# Substitutions in a minibinder against arsenate reductase

The target is a protein from the Terrabacteria group, classed with arsenate reductase and related proteins of the glutaredoxin family.

Target sequence: MIRNQHRFISSSAIMTAKRYCDMNIQIFGKAKCFDTKKAERYFKERRIKFQSIDLLSKGMSKGEFNSVSAAVGGYEKLIDTSSKAYKDSTLQYLAYEDDKIEKLIENPAMFKTPIVRNGRQATVGYCPDVWKTWE

Starting binder sequence: SREREARRREREAAYEEVKELAEAYRKEKGIPLERMKEHLKPIKKIFKKRAKERGYSAEIEKEVWMQVKHEIENQ

Co-folded model of the target and the binder:
Amino acid sequence: MIRNQHRFISSSAIMTAKRYCDMNIQIFGKAKCFDTKKAERYFKERRIKFQSIDLLSKGMSKGEFNSVSAAVGGYEKLIDTSSKAYKDSTLQYLAYEDDKIEKLIENPAMFKTPIVRNGRQATVGYCPDVWKTWE
Amino acid sequence: SREREARRREREAAYEEVKELAEAYRKEKGIPLERMKEHLKPIKKIFKKRAKERGYSAEIEKEVWMQVKHEIENQ
Repeated sequence: MIRNQHRFISSSAIMTAKRYCDMNIQIFGKAKCFDTKKAERYFKERRIKFQSIDLLSKGMSKGEFNSVSAAVGGYEKLIDTSSKAYKDSTLQYLAYEDDKIEKLIENPAMFKTPIVRNGRQATVGYCPDVWKTWE
Repeated sequence: SREREARRREREAAYEEVKELAEAYRKEKGIPLERMKEHLKPIKKIFKKRAKERGYSAEIEKEVWMQVKHEIENQ
């Protein structure tokens, strides 16, 4: 009985993995962000495999940041200027771009969420019309 | 990098100096903390002169001033 359930689960998991091999979705978000939950639901309802990454606990690596920034047209588009984290920070007063970028990476609470990656492609915010084109 | 680390040290030094200048000004003039925002102009003037004496870059001077101004306005 248990062996039959394990074989069934294994077969189903293999079939699911094959259906997702052309997309590589990562969702960078915050636990209390409504739009992050909406993005997760978008991909879940379409049976598209994705990885959820909690920005506040894990942050974003320099490499991930560079890729996302290039895809969305600049790191400035990733900044949530309405956030308390931004308003309490010195980010807006820094003169040098590399100092601003460092401050942002070190303080993930300042990111707009969700940030959704598909390989070299990325969006910021809830962007179902863009994600639809990735399929 | 060496350049970014040098900027950080300069920023820290300039920040400490403007904080000390502002506190010295407050004590000398007997200004209550809640009224410090009314005295930003003279404090800025003292800091500009000191920044020239120390050789702080214009960029760091502006960054540090804006940070302390913000802190005074929101204390």

All structures and binding outcomes here are computed predictions, and none comes from an experiment.

1. I60M/H70F, in binder helix 3, is predicted to be strongly deleterious. In the starting design, Ile60 only grazes target Tyr96, while His70 lies against target Tyr93 and hydrogen-bonds to it. The variant cannot be placed reliably on the target, so the cause is unclear, and the starting design remains the running best.

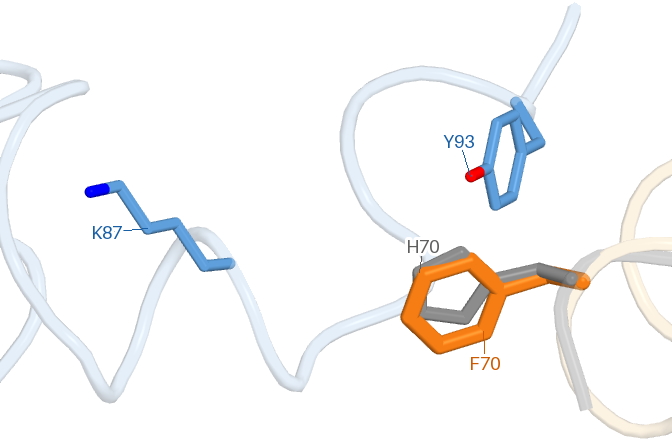
H70F overlaid on the earlier pose, with the old side chain in gray, the new one in orange and target Lys87 and Tyr93 in blue. The close-ups each come from a single predicted structure, whose polar contacts are dashed; a bond that most other predictions lack is treated as absent in the text.

2. E17D/E59P is expected to help and becomes the running best. Position 17, in helix 1, makes no lasting target contact. In helix 3, Glu59 touches target Ala95 and Tyr96, whereas Pro59 touches only Tyr96. Binder Glu63 stops packing against Ala95, and binder Arg4 gains a salt bridge to target Asp99. Proline may suit the aromatic ring or stiffen the backbone, though neither substitution is tested alone.

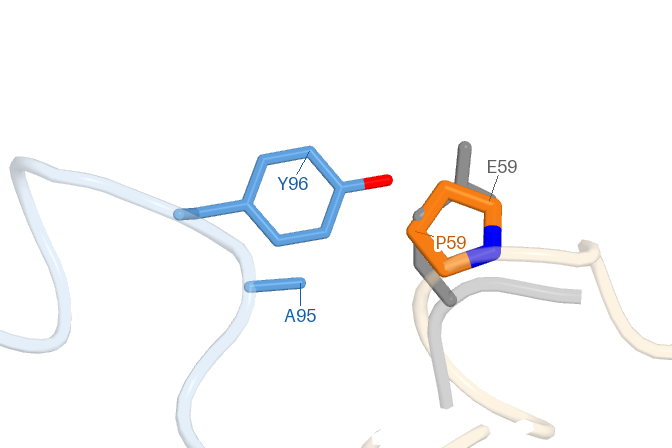
E59P beside target Ala95 and Tyr96.

3. L33R/P59E is predicted to be deleterious. Position 33, in helix 2, stays off the interface. Binder Glu59 and Glu63 regain their packing against target Ala95, but binder Arg4 loses its salt bridges to target Asp98 and Asp99, suggesting that these charge pairs outweigh the packing.

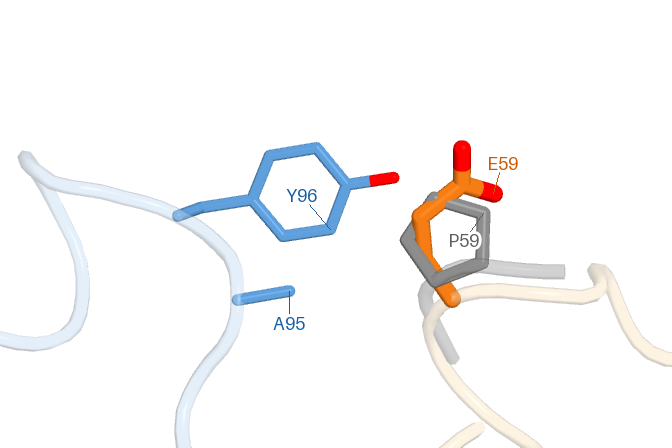
P59E beside target Ala95 and Tyr96.

4. L33P/K41P is predicted to be neutral and is not kept. Neither helix 2 position holds a target contact before or after, which may explain why two prolines, usually disruptive in helices, are tolerated.

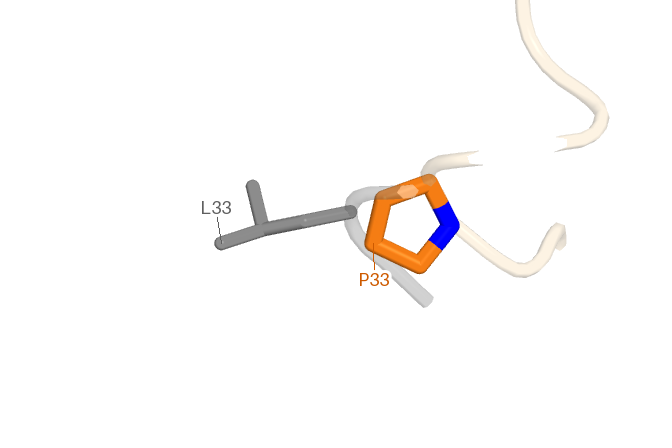
L33P, with no target residue near enough to draw.

5. R4L/R7N/E63D/Q67S is expected to hurt badly. In the running best, Arg4 and Arg7 of helix 1 both pair with target Asp98 and Asp99, and Arg4 also reaches target Glu102. Binder Glu63 hydrogen-bonds to the backbone of target Ala95, and binder Gln67 rests on target Thr90. The variant has no dependable pose, plausibly in part because two positive charges facing an acidic patch are gone.

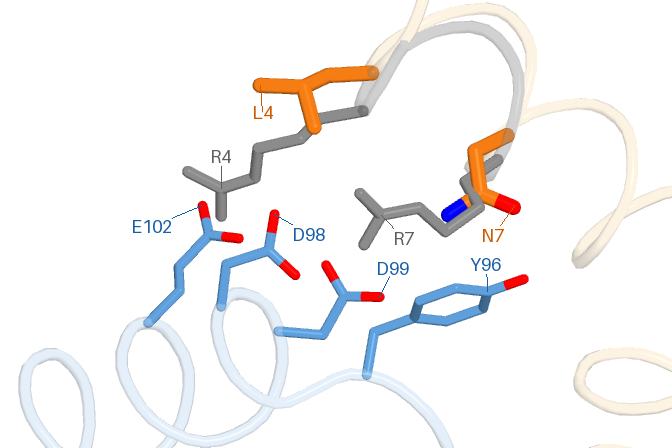
R4L/R7N overlaid on the earlier pose, with target Tyr96, Asp98, Asp99 and Glu102.

6. R7K/H70F is predicted to be highly deleterious, and its placement is uncertain. Lysine keeps the charge of binder Arg7 but lacks the flat guanidinium group, which may help it lie against target Tyr96 while bridging two aspartates. Position 70 changes too, so the effects cannot be separated.

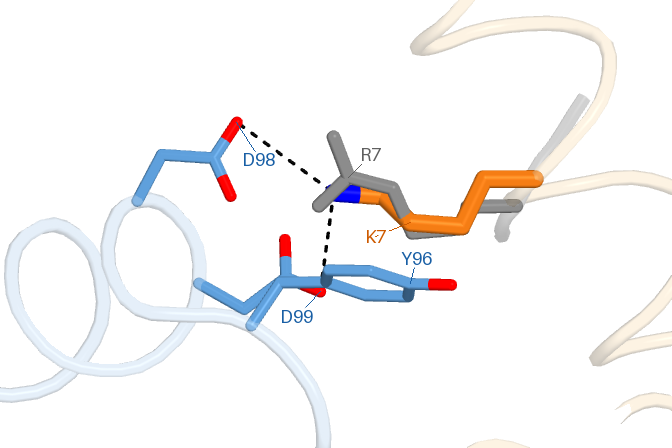
R7K near target Tyr96, Asp98 and Asp99.

7. E12H/P59E is expected to hurt. Glu12, in helix 1, has no stable target contact, whereas Pro59 sits against target Tyr96. No trustworthy complex emerges, but a second setback with glutamate at position 59 suggests that proline is preferred there.

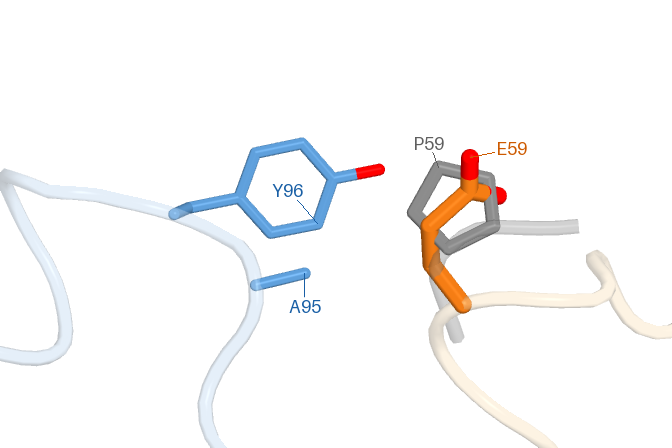
P59E next to target Ala95 and Tyr96.

8. For R7K/E63D, the prediction is strongly deleterious. Both charges are preserved, yet the binder finds no clear pose, so geometry probably matters. Aspartate is one carbon shorter than glutamate and may fall short of the backbone of target Ala95.

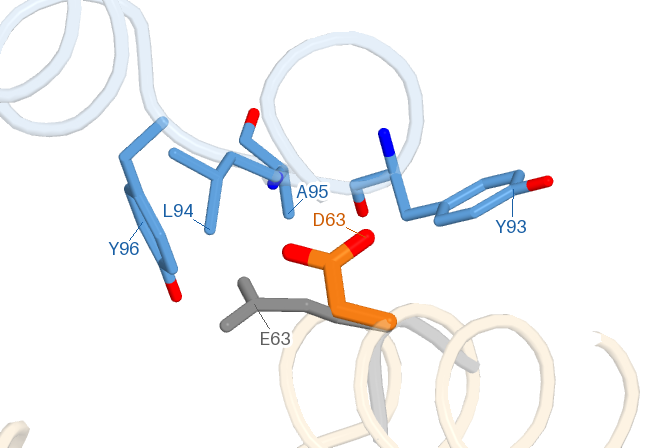
E63D overlaid on the earlier pose, with target Tyr93, Leu94, Ala95 and Tyr96.

9. Q67V/H70F is predicted to be strongly beneficial and becomes the running best. Val67 keeps the contact with target Thr90. Phe70 gives up the hydrogen bond to target Tyr93 but still lies against that residue, and now reaches target Asp88 and Thr90. Binder Glu63 trades packing against Tyr93 for target Ala95. Positions 67 and 70 are about a helical turn apart and may form one nonpolar patch. Since H70F also appears in variants 1 and 6, either it needs Val67 or its partners there do the damage.

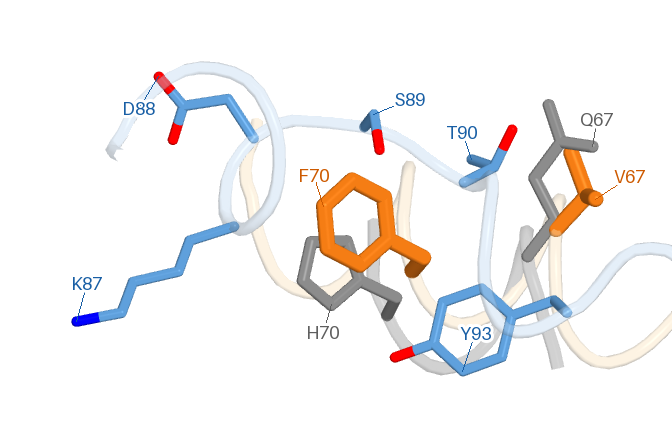
Q67V/H70F with target Lys87, Asp88, Ser89, Thr90 and Tyr93.

10. R4N/R7Y/R11M/F70T is expected to hurt severely. It removes all three helix 1 arginines that pair with target acids, including Arg11, a partner of target Asp99, along with the ring at position 70. Weakening both ends of the interface probably explains the lack of a credible pose.

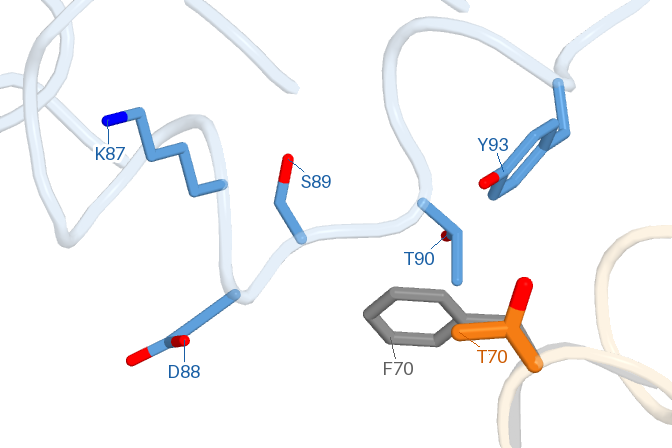
F70T overlaid on the earlier pose, near target Asp88, Thr90 and Tyr93.

11. R7Q/F70A is predicted to be very deleterious, with no reliable complex. Glutamine cannot form the salt bridges of binder Arg7, and alanine is probably too small to span target Asp88, Thr90 and Tyr93.

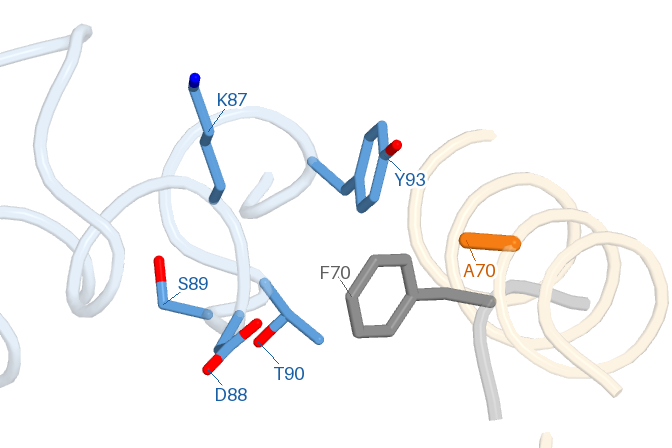
F70A near target Asp88, Thr90 and Tyr93.

12. R7Q/E63I is expected to hurt greatly, and the pose is unresolved. Isoleucine removes a negative charge close to target Asp99, but its side chain cannot hydrogen-bond to target Ala95. Any relief from repulsion seems too small to offset that loss and the removal of binder Arg7.

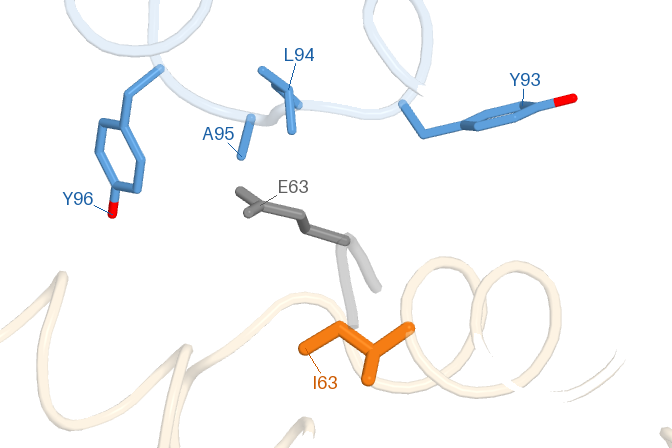
E63I overlaid on the earlier pose, with target Tyr93 through Tyr96.

13. With R4Y/R7W, a strongly deleterious effect is predicted. Aromatic rings could in principle pack around target Tyr96, but they offer no positive charge to target Asp98, Asp99 and Glu102. No convincing pose results, suggesting that bulk cannot replace those salt bridges.

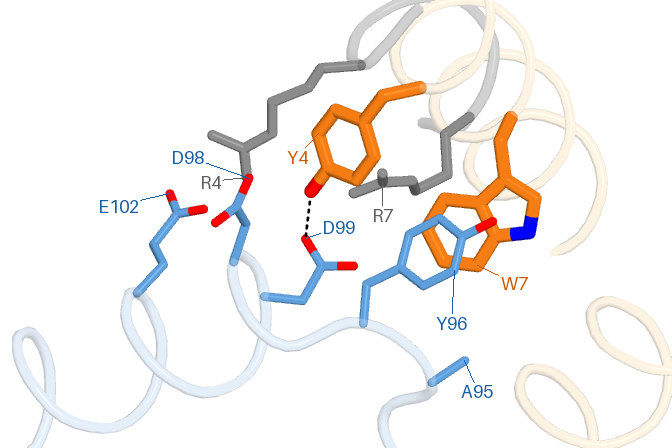
R4Y/R7W with target Ala95, Tyr96, Asp98, Asp99 and Glu102.

14. R7L/E63H is expected to hurt substantially and leaves the binder's placement in doubt. Leucine cannot pair with the target aspartates, and histidine may not reproduce the hydrogen bond from binder Glu63 to the target backbone.

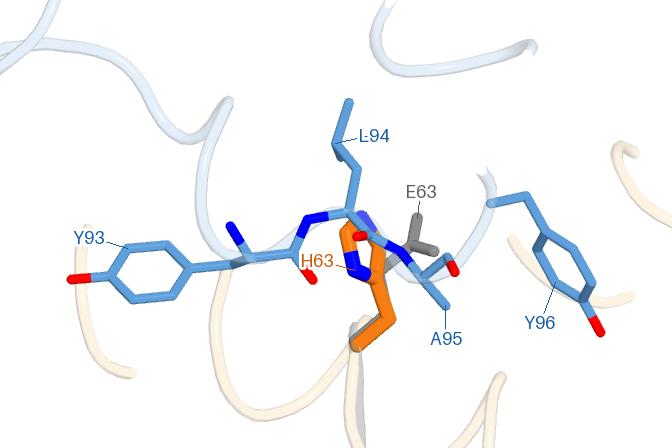
E63H overlaid on the earlier pose, with target Tyr93 through Tyr96.

15. R7V/I60A/E63S/F70L is predicted to be severely deleterious. Four interface side chains shrink, including Ile60, which leans on target Tyr96 in the running best. Lost packing and polar contacts are likely causes, though there is no dependable pose to confirm this.

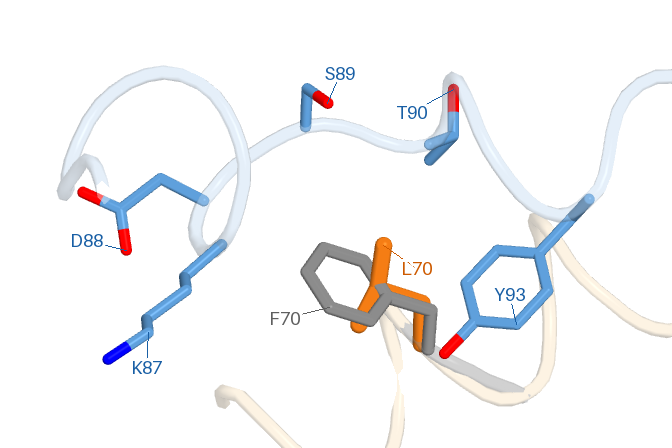
F70L overlaid on the earlier pose, near target Asp88, Thr90 and Tyr93.

16. A22L/I60V/V64I/F70H is expected to hurt a great deal. Positions 22 in helix 1 and 64 in helix 3 make no lasting target contact. The shorter Val60 loses target Tyr96, and His70 keeps only target Tyr93, without a hydrogen bond. Thinner packing at both sites is the likely cost.

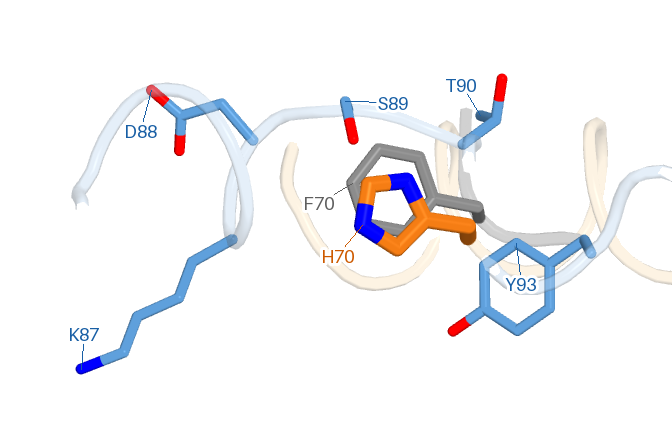
F70H near target Asp88, Thr90 and Tyr93.

17. P59E/F70H, which restores two starting residues, is predicted to be strongly deleterious. Glu59 still meets target Tyr96, but binder Ile60 no longer does, and His70 misses target Asp88 and Thr90. Val67 is still present, so it appears unable to sustain the improvement alone.

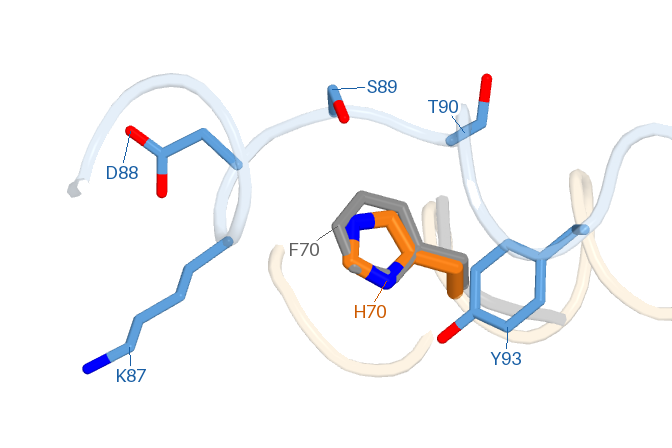
F70H with target Lys87, Asp88, Ser89, Thr90 and Tyr93.

18. R7L/E63R is expected to hurt badly. Arginine at position 63 might attract target Asp99, yet no reliable complex forms in the prediction. The reversed charge apparently cannot make up for losing binder Arg7 and Glu63.

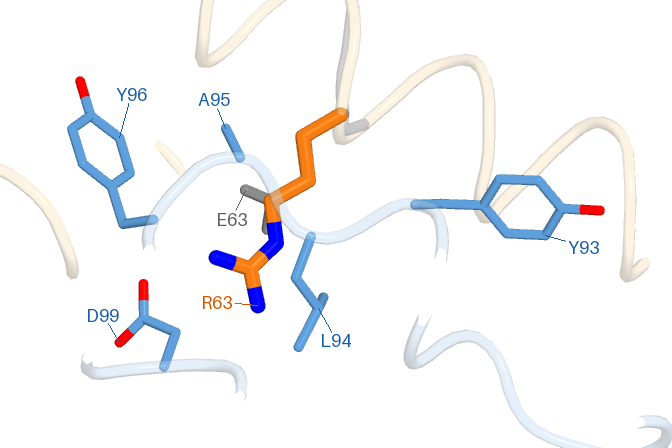
E63R overlaid on the earlier pose, with target Tyr93 through Tyr96 and Asp99.

19. A24G/I43V/I46M/V64A is predicted to be beneficial and becomes the running best. Position 24 lies in helix 1, positions 43 and 46 in helix 2, and position 64 in helix 3. None touches the target consistently before or after, and binder Arg4 loses its salt bridge to target Asp99, so the contacts do not explain the gain.

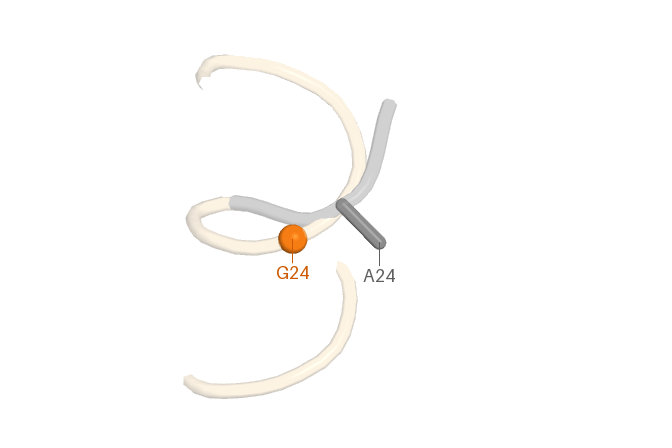
A24G, with no target residue near enough to draw.

The overall best design is variant 19, which carries E17D/A24G/I43V/I46M/E59P/V64A/Q67V/H70F. It is predicted to bind far better than the starting design, and its interface is modelled with confidence.

Final binder sequence: SREREARRREREAAYEDVKELAEGYRKEKGIPLERMKEHLKPVKKMFKKRAKERGYSAPIEKEAWMVVKFEIENQ

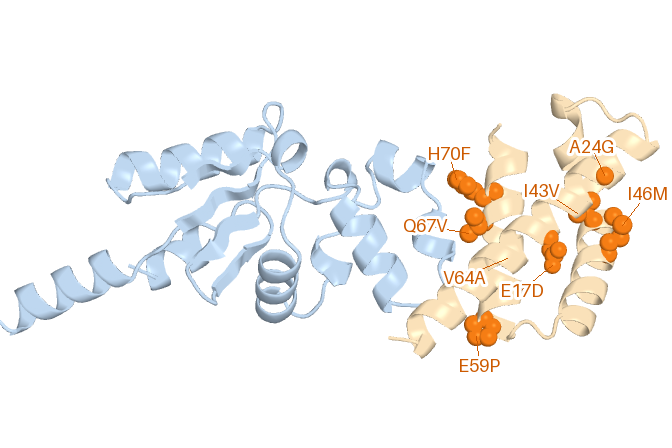
The final complex, with the target in pale blue, the binder in pale orange and side chains that differ from the start as orange spheres.

The predictions favor a binder that meets the target's acidic patch with arginines. In the final design, Arg4 and Arg7 pair with target Asp98, and Arg11 pairs with target Asp99. Every variant that replaces Arg7, even with lysine, is expected to hurt greatly, although each also changes another interface position.

Along helix 3, the predictions favor mostly nonpolar side chains: Pro59 and Ile60 against target Tyr96, Met66 against target Tyr93, Val67 against target Thr90, and Phe70 across target Asp88, Ser89, Thr90 and Tyr93. The polar exception is Glu63, which touches target Leu94 and hydrogen-bonds to the backbone of target Ala95 despite the nearby target Asp99. Its own importance is less certain, because it is only ever replaced together with Arg7.

Combinations that remove the arginines, shorten Ile60, return glutamate to position 59 or put a smaller residue at position 70 are predicted to be deleterious. Positions away from the interface appear to leave more room for change.